# Reading a Binder's Interface on YtxJ, Substitution by Substitution

Target, the bacillithiol system redox-active protein YtxJ from Chitinophagia (possibly a single domain of it): MKWTPLQSMEQLNEIVTNSGTSTALLFKHSTRCSISTVALERLNKSSLSDRVPAYLLDLLSYREISNAIATRLQVPHESPQVLLIKNGECFYDESHLSITVEDIEKTLDKN

Starting binder, a 73-residue minibinder: QRIRDFSEEFFRALFIHFSRRGDLRAYERVRKAIRSGNKREAARIIRRAIRRVDDPDERRSLRYQLRQILRAN

Folding the sequences together gives this model.
Amino acid sequence: MKWTPLQSMEQLNEIVTNSGTSTALLFKHSTRCSISTVALERLNKSSLSDRVPAYLLDLLSYREISNAIATRLQVPHESPQVLLIKNGECFYDESHLSITVEDIEKTLDKN
Amino acid sequence: QRIRDFSEEFFRALFIHFSRRGDLRAYERVRKAIRSGNKREAARIIRRAIRRVDDPDERRSLRYQLRQILRAN
Repeated sequence: MKWTPLQSMEQLNEIVTNSGTSTALLFKHSTRCSISTVALERLNKSSLSDRVPAYLLDLLSYREISNAIATRLQVPHESPQVLLIKNGECFYDESHLSITVEDIEKTLDKN
Repeated sequence: QRIRDFSEEFFRALFIHFSRRGDLRAYERVRKAIRSGNKREAARIIRRAIRRVDDPDERRSLRYQLRQILRAN
């Protein structure tokens, strides 16, 4: 698994604008949230970044970007949270210990 | 719902939380309470932990685990 850090509003704008033909994966991570650590370990054991560009948002450092994700994509914030974005829209989100590689892969297979 | 329905990852998340706070006695007590089906004692320990947390995401994590414990049959 290879993560691209999501660290600017410009990056978020590009992800949303350029998602028209390909899916992007966003993962909201908090180093203070123990469930977020477990969810990150699950994702790190996968090869999901071979299928889609994968972005990691550090919630402690970039709360403004986290707020923008929730408002622009109309997905209530959770921590941890995974989002799949295509055509400028979030078509899949999941949180906490419900985040699984299997569900993400099945969702990618259908879209 | 049975106690063994809580995954090793559920307990690992509790361990990480209490280990980071230097309170492994609280972890052992909550683990014992969950495994013995004592939902009231498990909830008491987690509610106390929630009161001591200032970070909203850390609090969300503990509240998620509290909900899972309270919903177990």

The target's site combines helix residues, among them Ser34, Ile35, Thr37, Val38, Glu41, Arg42 and Arg63, with loop residues around Arg32, Leu60, His77 to Pro80, and His96 to Ser98. It offers greasy patches, small polar groups and several positive charges. The starting binder meets it mainly with helix 1 and helix 4.

No laboratory has tested any of this: structures and outcomes alike are computed, each effect being judged by a structure prediction model's confidence in the interface. Each trial changes the running best, meaning the most favorably predicted design so far.

## Trial 1: Pro56Arg

Pro56 lies at the start of the binder's helix 4. What happens when it becomes a long, positively charged arginine?

Result: The modelled interaction gets weaker, and the starting design remains the running best. Proline has only a marginal contact with the target's Arg63, whereas the new arginine sits close to that residue. The binder's Glu58 also loses its contact with the target's Arg32. Repulsion between two positive charges probably contributes.

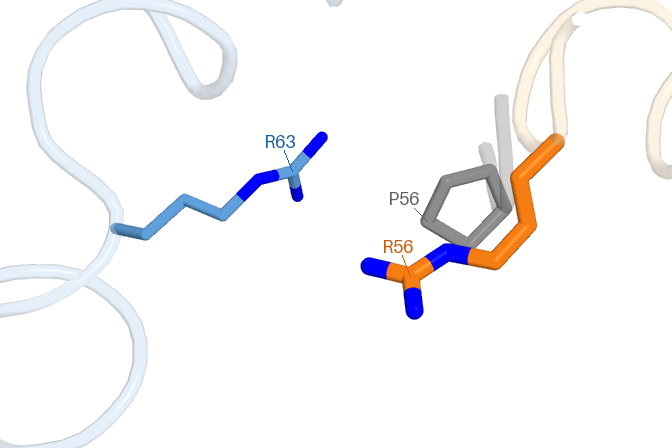
Close-up of Pro56Arg, with the old side chain gray, the new one orange and the target's Arg63 blue. Dashes in these pictures mark polar contacts in a single prediction; the text counts only contacts that most of the models share.

## Trial 2: Glu58Arg

Glu58, also in helix 4, carries a negative charge. What if that charge is reversed?

Result: Predicted affinity falls sharply, so Glu58 stays. In the running best it rests against the target's Arg32. The arginine that replaces it has no placement the model is sure of. A likely reason is that a favorable pairing of opposite charges gives way to two positive ones.

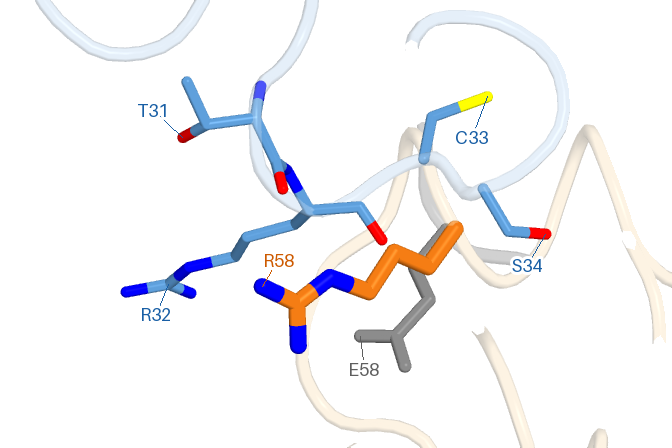
Close-up of Glu58Arg, the variant laid onto the earlier design's pose, with the target's Thr31, Arg32, Cys33 and Ser34.

## Trial 3: Ile16Thr

Ile16 is a greasy residue in helix 1. Can a smaller, more polar threonine do its job?

Result: The modelled interaction becomes much weaker, and the substitution is dropped. Isoleucine touches the target's Ser34 and Thr37; threonine keeps only Ser34. Nearby, the binder's Arg20 loses its hydrogen bond to Thr37. The loss of greasy surface plausibly loosens this end of helix 1.

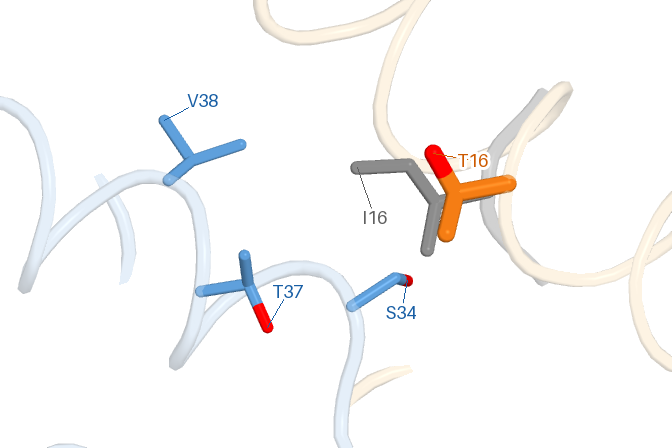
Close-up of Ile16Thr, with the target's Ser34, Thr37 and Val38.

## Trial 4: Ile16Val

The same position can be probed more gently. Valine is still greasy, but one carbon shorter. Is that enough?

Result: Predicted affinity falls, though not as steeply as with threonine, and Ile16 is retained. Valine, too, keeps Ser34 and loses Thr37. Taken together, the two variants suggest that both the size and the greasy character of isoleucine matter here.

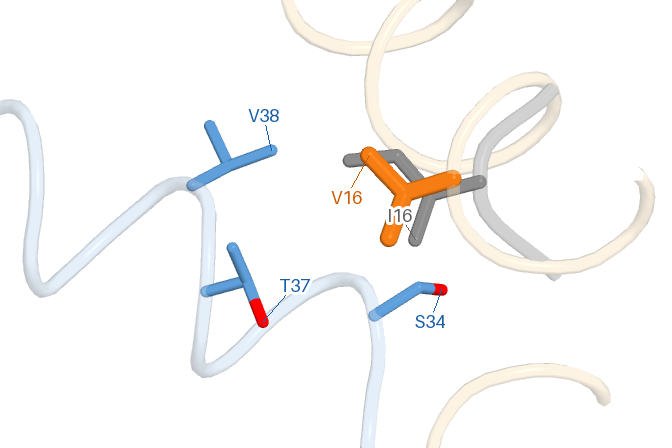
Close-up of Ile16Val, with the target's Ser34, Thr37 and Val38.

## Trial 5: Arg20Ala

Arg20 sits near the end of helix 1. What does its long side chain contribute, if it is cut back to alanine?

Result: The modelled interaction weakens, and arginine stays in the running best. Its side chain hydrogen-bonds to the backbone of the target's Thr31 and also to Thr37. Alanine makes no lasting contact with the target. The drop fits the loss of those polar links, which alanine's side chain cannot form.

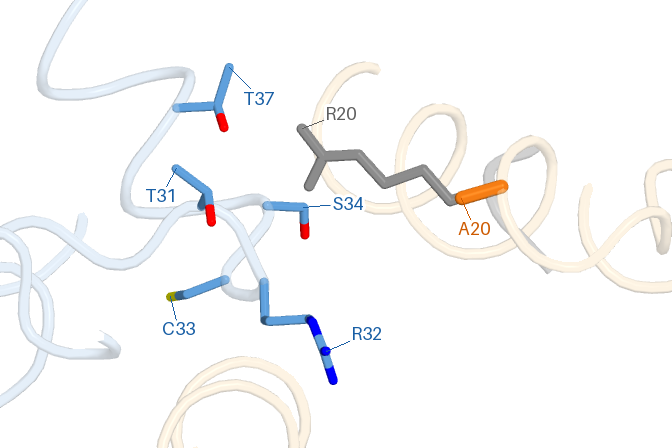
Close-up of Arg20Ala, with the target's Thr31, Arg32, Cys33, Ser34 and Thr37.

## Trial 6: Ser61His + Tyr64Leu

Two helix 4 residues change together: small Ser61 becomes a bulkier histidine, and aromatic Tyr64 becomes leucine. How does the pair fare?

Result: Predicted affinity drops heavily, and neither substitution is kept. Beforehand, Ser61 touches the target's Cys33, while Tyr64 lies against Ile35, His96 and Leu97. Afterwards the model places neither new side chain with confidence. Added bulk at 61 and a lost aromatic ring at 64 could each be to blame; this trial cannot separate them.

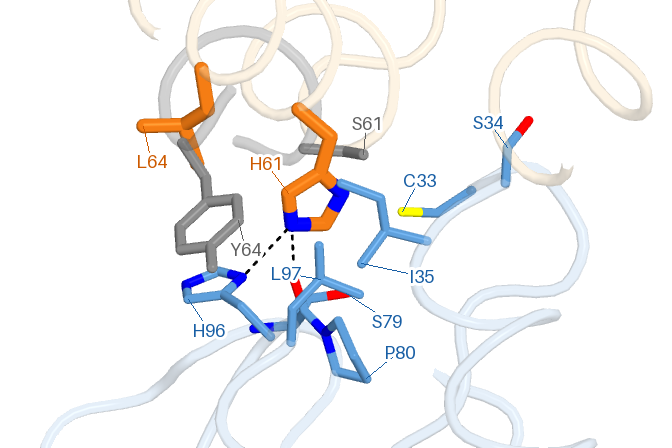
Close-up of Ser61His and Tyr64Leu, with the target's Cys33, Ser34, Ile35, Ser79, Pro80, His96 and Leu97.

## Trial 7: Glu9Asp

Glu9, in helix 1, is an acid. Aspartate has the same charge on a shorter side chain. Does the length matter?

Result: The modelled interaction gets stronger, and Asp9 is carried forward in a new running best. Glutamate touches the target's Val38 and forms a salt bridge with Arg42. Aspartate does both and also gains packing contact with Arg42. The shorter acid seems to fit more closely while keeping its charge pairing.

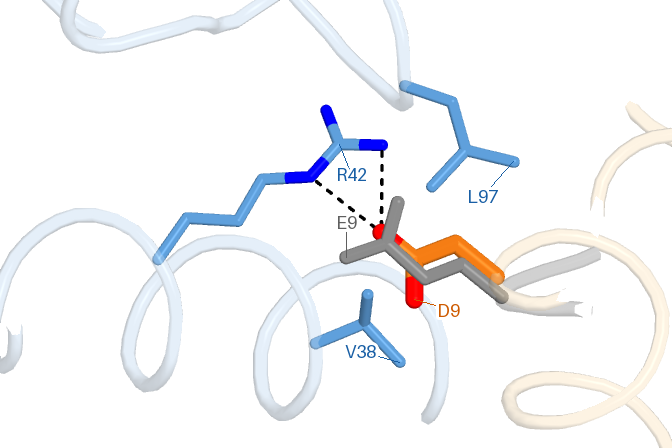
Close-up of Glu9Asp, with the target's Val38, Arg42 and Leu97.

## Trial 8: Arg20Gln + Glu58Gln

Two charged residues, Arg20 in helix 1 and Glu58 in helix 4, both become neutral glutamine. Can polarity stand in for charge?

Result: Predicted affinity falls, and both charged residues stay. Arg20 loses its hydrogen bond to the target's Thr37, and its replacement has only a marginal contact with Arg32. Gln58 still lies against Arg32 and even hydrogen-bonds to its backbone. That added bond does not rescue the pair, perhaps because a charge facing Arg32 is gone, but the two effects are not isolated.

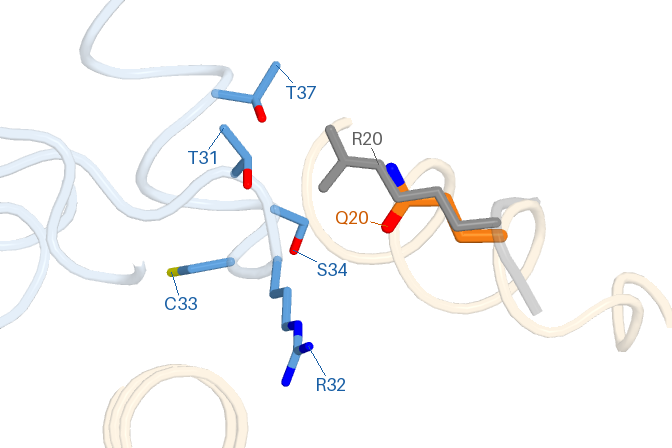
Close-up of Arg20Gln, with the target's Thr31, Arg32, Cys33, Ser34 and Thr37.

## Trial 9: His17Thr

His17 is in helix 1, at the edge of the contact area. What does a smaller threonine do there?

Result: The modelled interaction gets weaker, so histidine remains. This is surprising at first sight, because His17 makes only a slight contact with the target's Ser34, while threonine forms a hydrogen bond to it. Elsewhere, the binder's Arg60 loses its contact with the target's Glu78. The contacts alone do not settle why the balance is unfavorable.

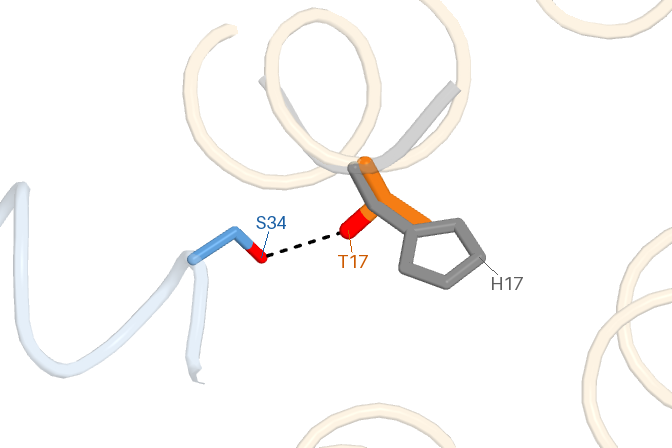
Close-up of His17Thr, with the target's Ser34.

## Trial 10: Phe6Met + Tyr64Trp

Phe6, in the loop ahead of helix 1, becomes methionine, while Tyr64 in helix 4 becomes tryptophan, a larger aromatic. What is the joint effect?

Result: Predicted affinity rises, and Met6 and Trp64 both join Asp9 in the running best. Position 6 has no lasting target contact before or after. Trp64 lies against the same target residues as tyrosine did: Ile35, His96 and Leu97. The larger ring may cover that patch more fully, but the pair was tried together, so the gain cannot be assigned to either one.

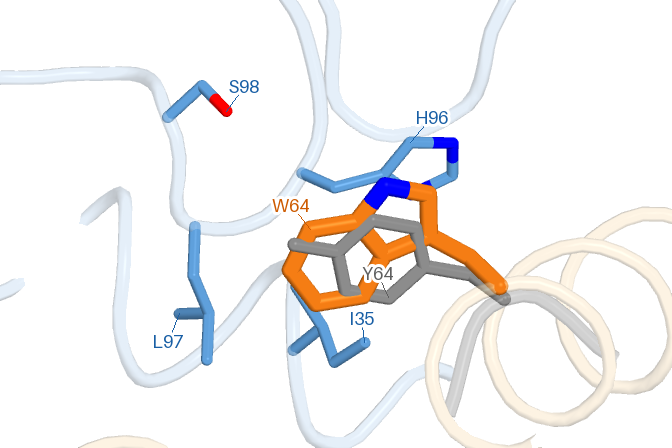
Close-up of Tyr64Trp, with the target's Ile35, His96, Leu97 and Ser98.

## Trial 11: Ala26Ser

Ala26 is in helix 2, away from the target. Does a small polar change there reach the interface?

Result: Predicted affinity is essentially unchanged, and the running best keeps alanine. Neither residue touches the target. The binder's Arg12 picks up a contact with the target's Val38, without visible benefit. A small change at a position remote from the interface would be expected to matter little.

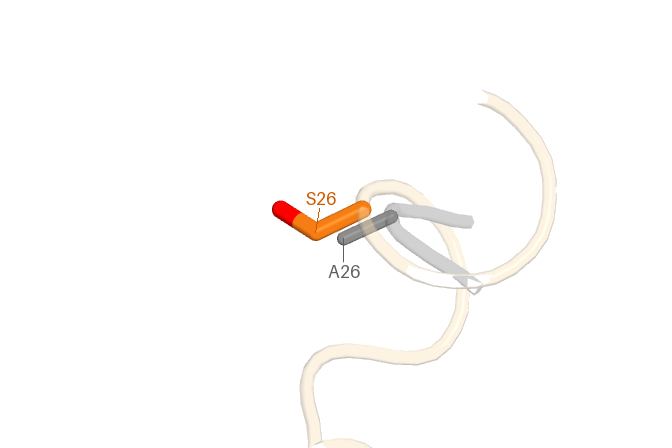
Close-up of Ala26Ser, where no target residue is close enough to be drawn.

## Trial 12: Asp9Thr + Ser61His

Asp9 in helix 1 loses its charge to threonine, and Ser61 in helix 4 becomes histidine. What follows?

Result: The modelled interaction weakens greatly, and both substitutions are discarded. In the running best, Asp9 touches the target's Val38 and Arg42 and pairs with Arg42's charge; Ser61 touches Ile35 and hydrogen-bonds to the backbone of Ser79. Neither replacement gets a dependable position in the model. Losing the negative charge opposite Arg42 is one probable factor, though histidine's share is unknown.

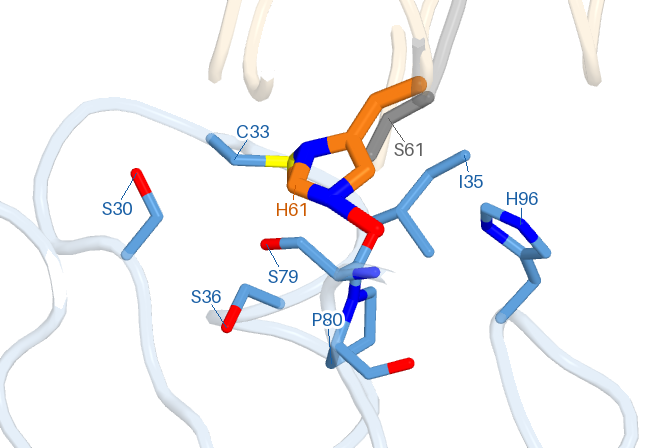
Close-up of Ser61His, with the target's Ser30, Cys33, Ile35, Ser36, Ser79, Pro80 and His96.

## Trial 13: Asp9Tyr + Ser61Thr

The same two positions change again, now to a large aromatic at 9 and a slightly bulkier hydroxyl residue at 61. Can extra contact surface compensate?

Result: It does not; predicted affinity falls steeply, and Asp9 and Ser61 stay. Tyr9 touches the target's Val38, Arg42 and Leu97 but has no salt bridge. Thr61 reaches Cys33 and Ile35 but loses the hydrogen bond to Ser79's backbone. Several helix 1 neighbors even gain contacts. The lost charge pairing and hydrogen bond may outweigh the added packing, with the two changes left unseparated.

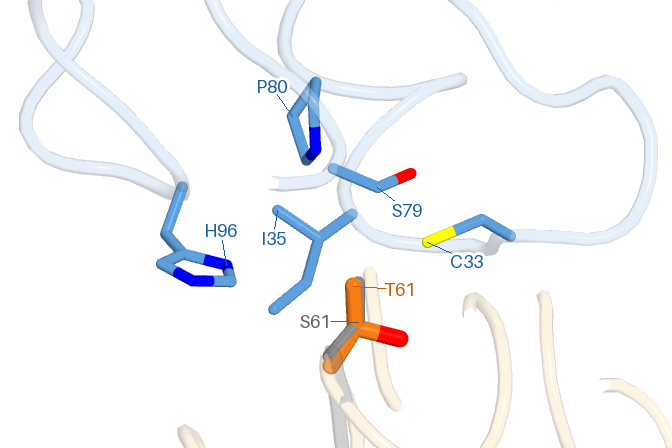
Close-up of Ser61Thr, with the target's Cys33, Ile35, Ser79, Pro80 and His96.

## Trial 14: Ile16Trp + Asp55Glu

Ile16 in helix 1 becomes a bulky tryptophan, and Asp55, in the loop before helix 4, becomes the longer acid glutamate. Does more reach help?

Result: The modelled interaction becomes far weaker, so Ile16 and Asp55 remain. Trp16 trades the target's Ser34 for Thr37. Glu55 leaves Arg32, touches Leu60 and forms a salt bridge with Arg63. The backbone of the binder's His17 also gains a hydrogen bond to Ser34. With so many new contacts, the list does not explain the loss; tryptophan's bulk may disturb the fit.

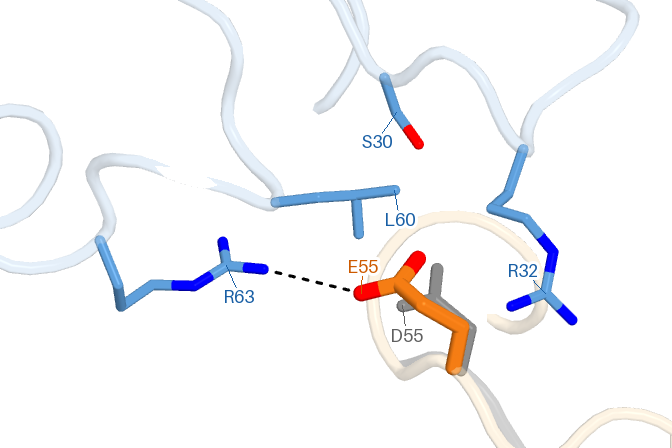
Close-up of Asp55Glu, with the target's Ser30, Arg32, Leu60 and Arg63.

## Trial 15: Asp9Glu + Trp64Gln

Position 9 returns to glutamate, while Trp64 in helix 4 becomes polar, non-aromatic glutamine. What is the combined outcome?

Result: Predicted affinity falls by a wide margin, and the running best is unchanged. Asp9's links to the target's Val38 and Arg42 and Trp64's contacts with Ile35, His96 and Leu97 are no longer modelled with any certainty. Swapping a large aromatic for a polar chain on a partly greasy patch is a plausible cause, but the change at 9 also counts.

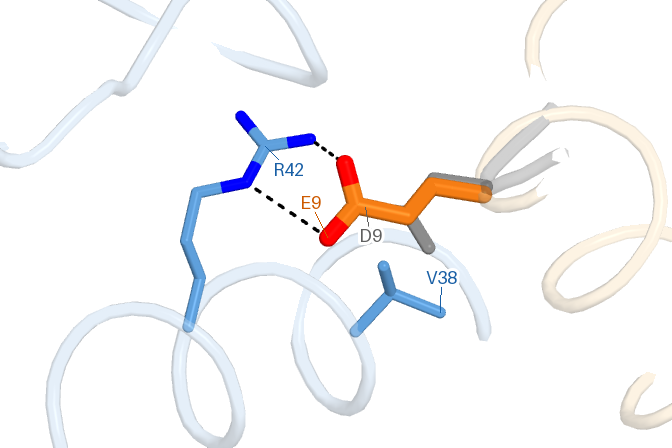
Close-up of Asp9Glu, with the target's Val38 and Arg42.

## Trial 16: Asp9Glu + Ala13Gly

Glutamate is tried at 9 once more, this time with Ala13 in helix 1 cut down to glycine. What does this pair do?

Result: The modelled interaction is much weaker, and both original residues stay. Glu9 keeps the contacts with the target's Val38 and Arg42, salt bridge included. Gly13 keeps its backbone hydrogen bond to Ser34 but loses contact with Ile35, and Ser61 loses its links to Ile35 and Ser79. Glycine's lack of a side chain, and the flexibility it tends to give a helix, may contribute.

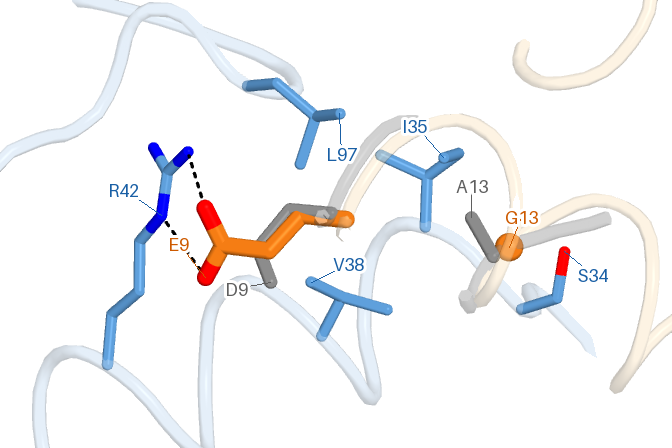
Close-up of Asp9Glu and Ala13Gly, with the target's Ser34, Ile35, Val38, Arg42 and Leu97.

## Trial 17: Trp64Leu

Here Trp64 changes alone, to leucine: still greasy, but smaller and not aromatic. Is greasiness sufficient?

Result: Predicted affinity falls severely, and tryptophan stays. Leucine touches only the target's His96, giving up Ile35 and Leu97. Elsewhere, the binder's Phe10 loses Leu97, Asp57 its hydrogen bond to His77, and Arg60 its contact with Glu78. The likeliest reading is that this patch needs a broad aromatic side chain.

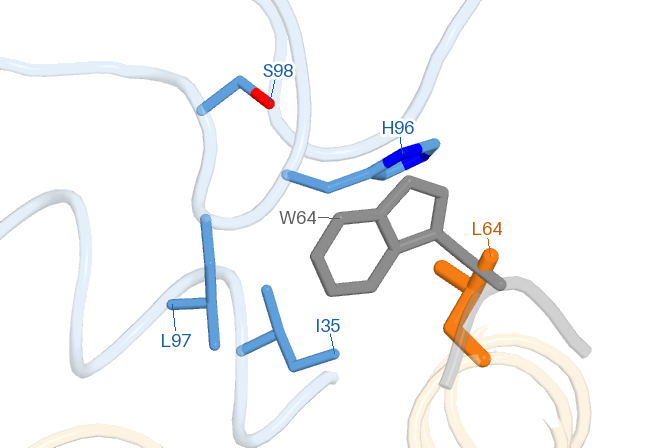
Close-up of Trp64Leu, with the target's Ile35, His96, Leu97 and Ser98.

## The design that remains

The overall best is the design from Trial 10, carrying Glu9Asp, Phe6Met and Tyr64Trp. Its predicted affinity is far above the starting design's, and its interface is modelled with confidence.

Final binder: QRIRDMSEDFFRALFIHFSRRGDLRAYERVRKAIRSGNKREAARIIRRAIRRVDDPDERRSLRWQLRQILRAN

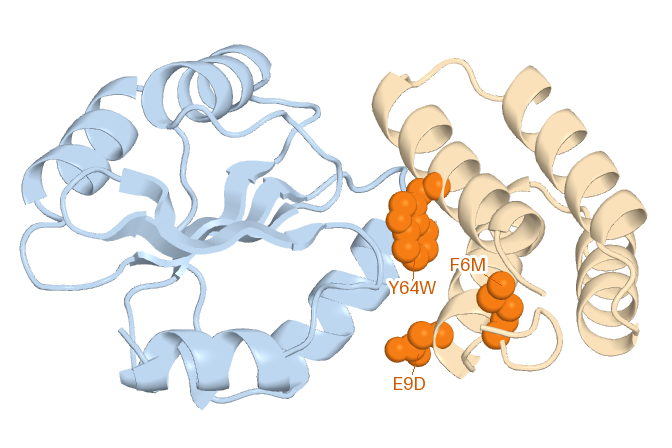
The whole final complex, with the target pale blue, the binder pale orange and the side chains that differ from the start shown as orange spheres.

## What this target wants from a binder

The predictions favor a short acid at position 9, facing the target's Arg42. Aspartate improved on glutamate when tested alone; threonine and tyrosine appeared only in losing pairs. Position 58 also favors an acid, near Arg32: arginine there was strongly unfavorable, while glutamine was tested only alongside another change. Adding positive charge near Arg32 or Arg63 is best avoided.

Position 64 calls for a large aromatic against Ile35, His96 and Leu97. Leucine alone was a severe loss, although tryptophan's advantage over tyrosine was never isolated from the change at position 6. Position 16 favors isoleucine: valine was worse, threonine much worse, and tryptophan failed in a pair.

Arginine suits position 20, where it can hydrogen-bond around Thr31 and Thr37. Small residues, serine at 61 and alanine at 13, look preferable, but their alternatives were tried only in combination. Finally, a new contact is not a gain in itself: threonine at 17 added a hydrogen bond and still lowered predicted affinity.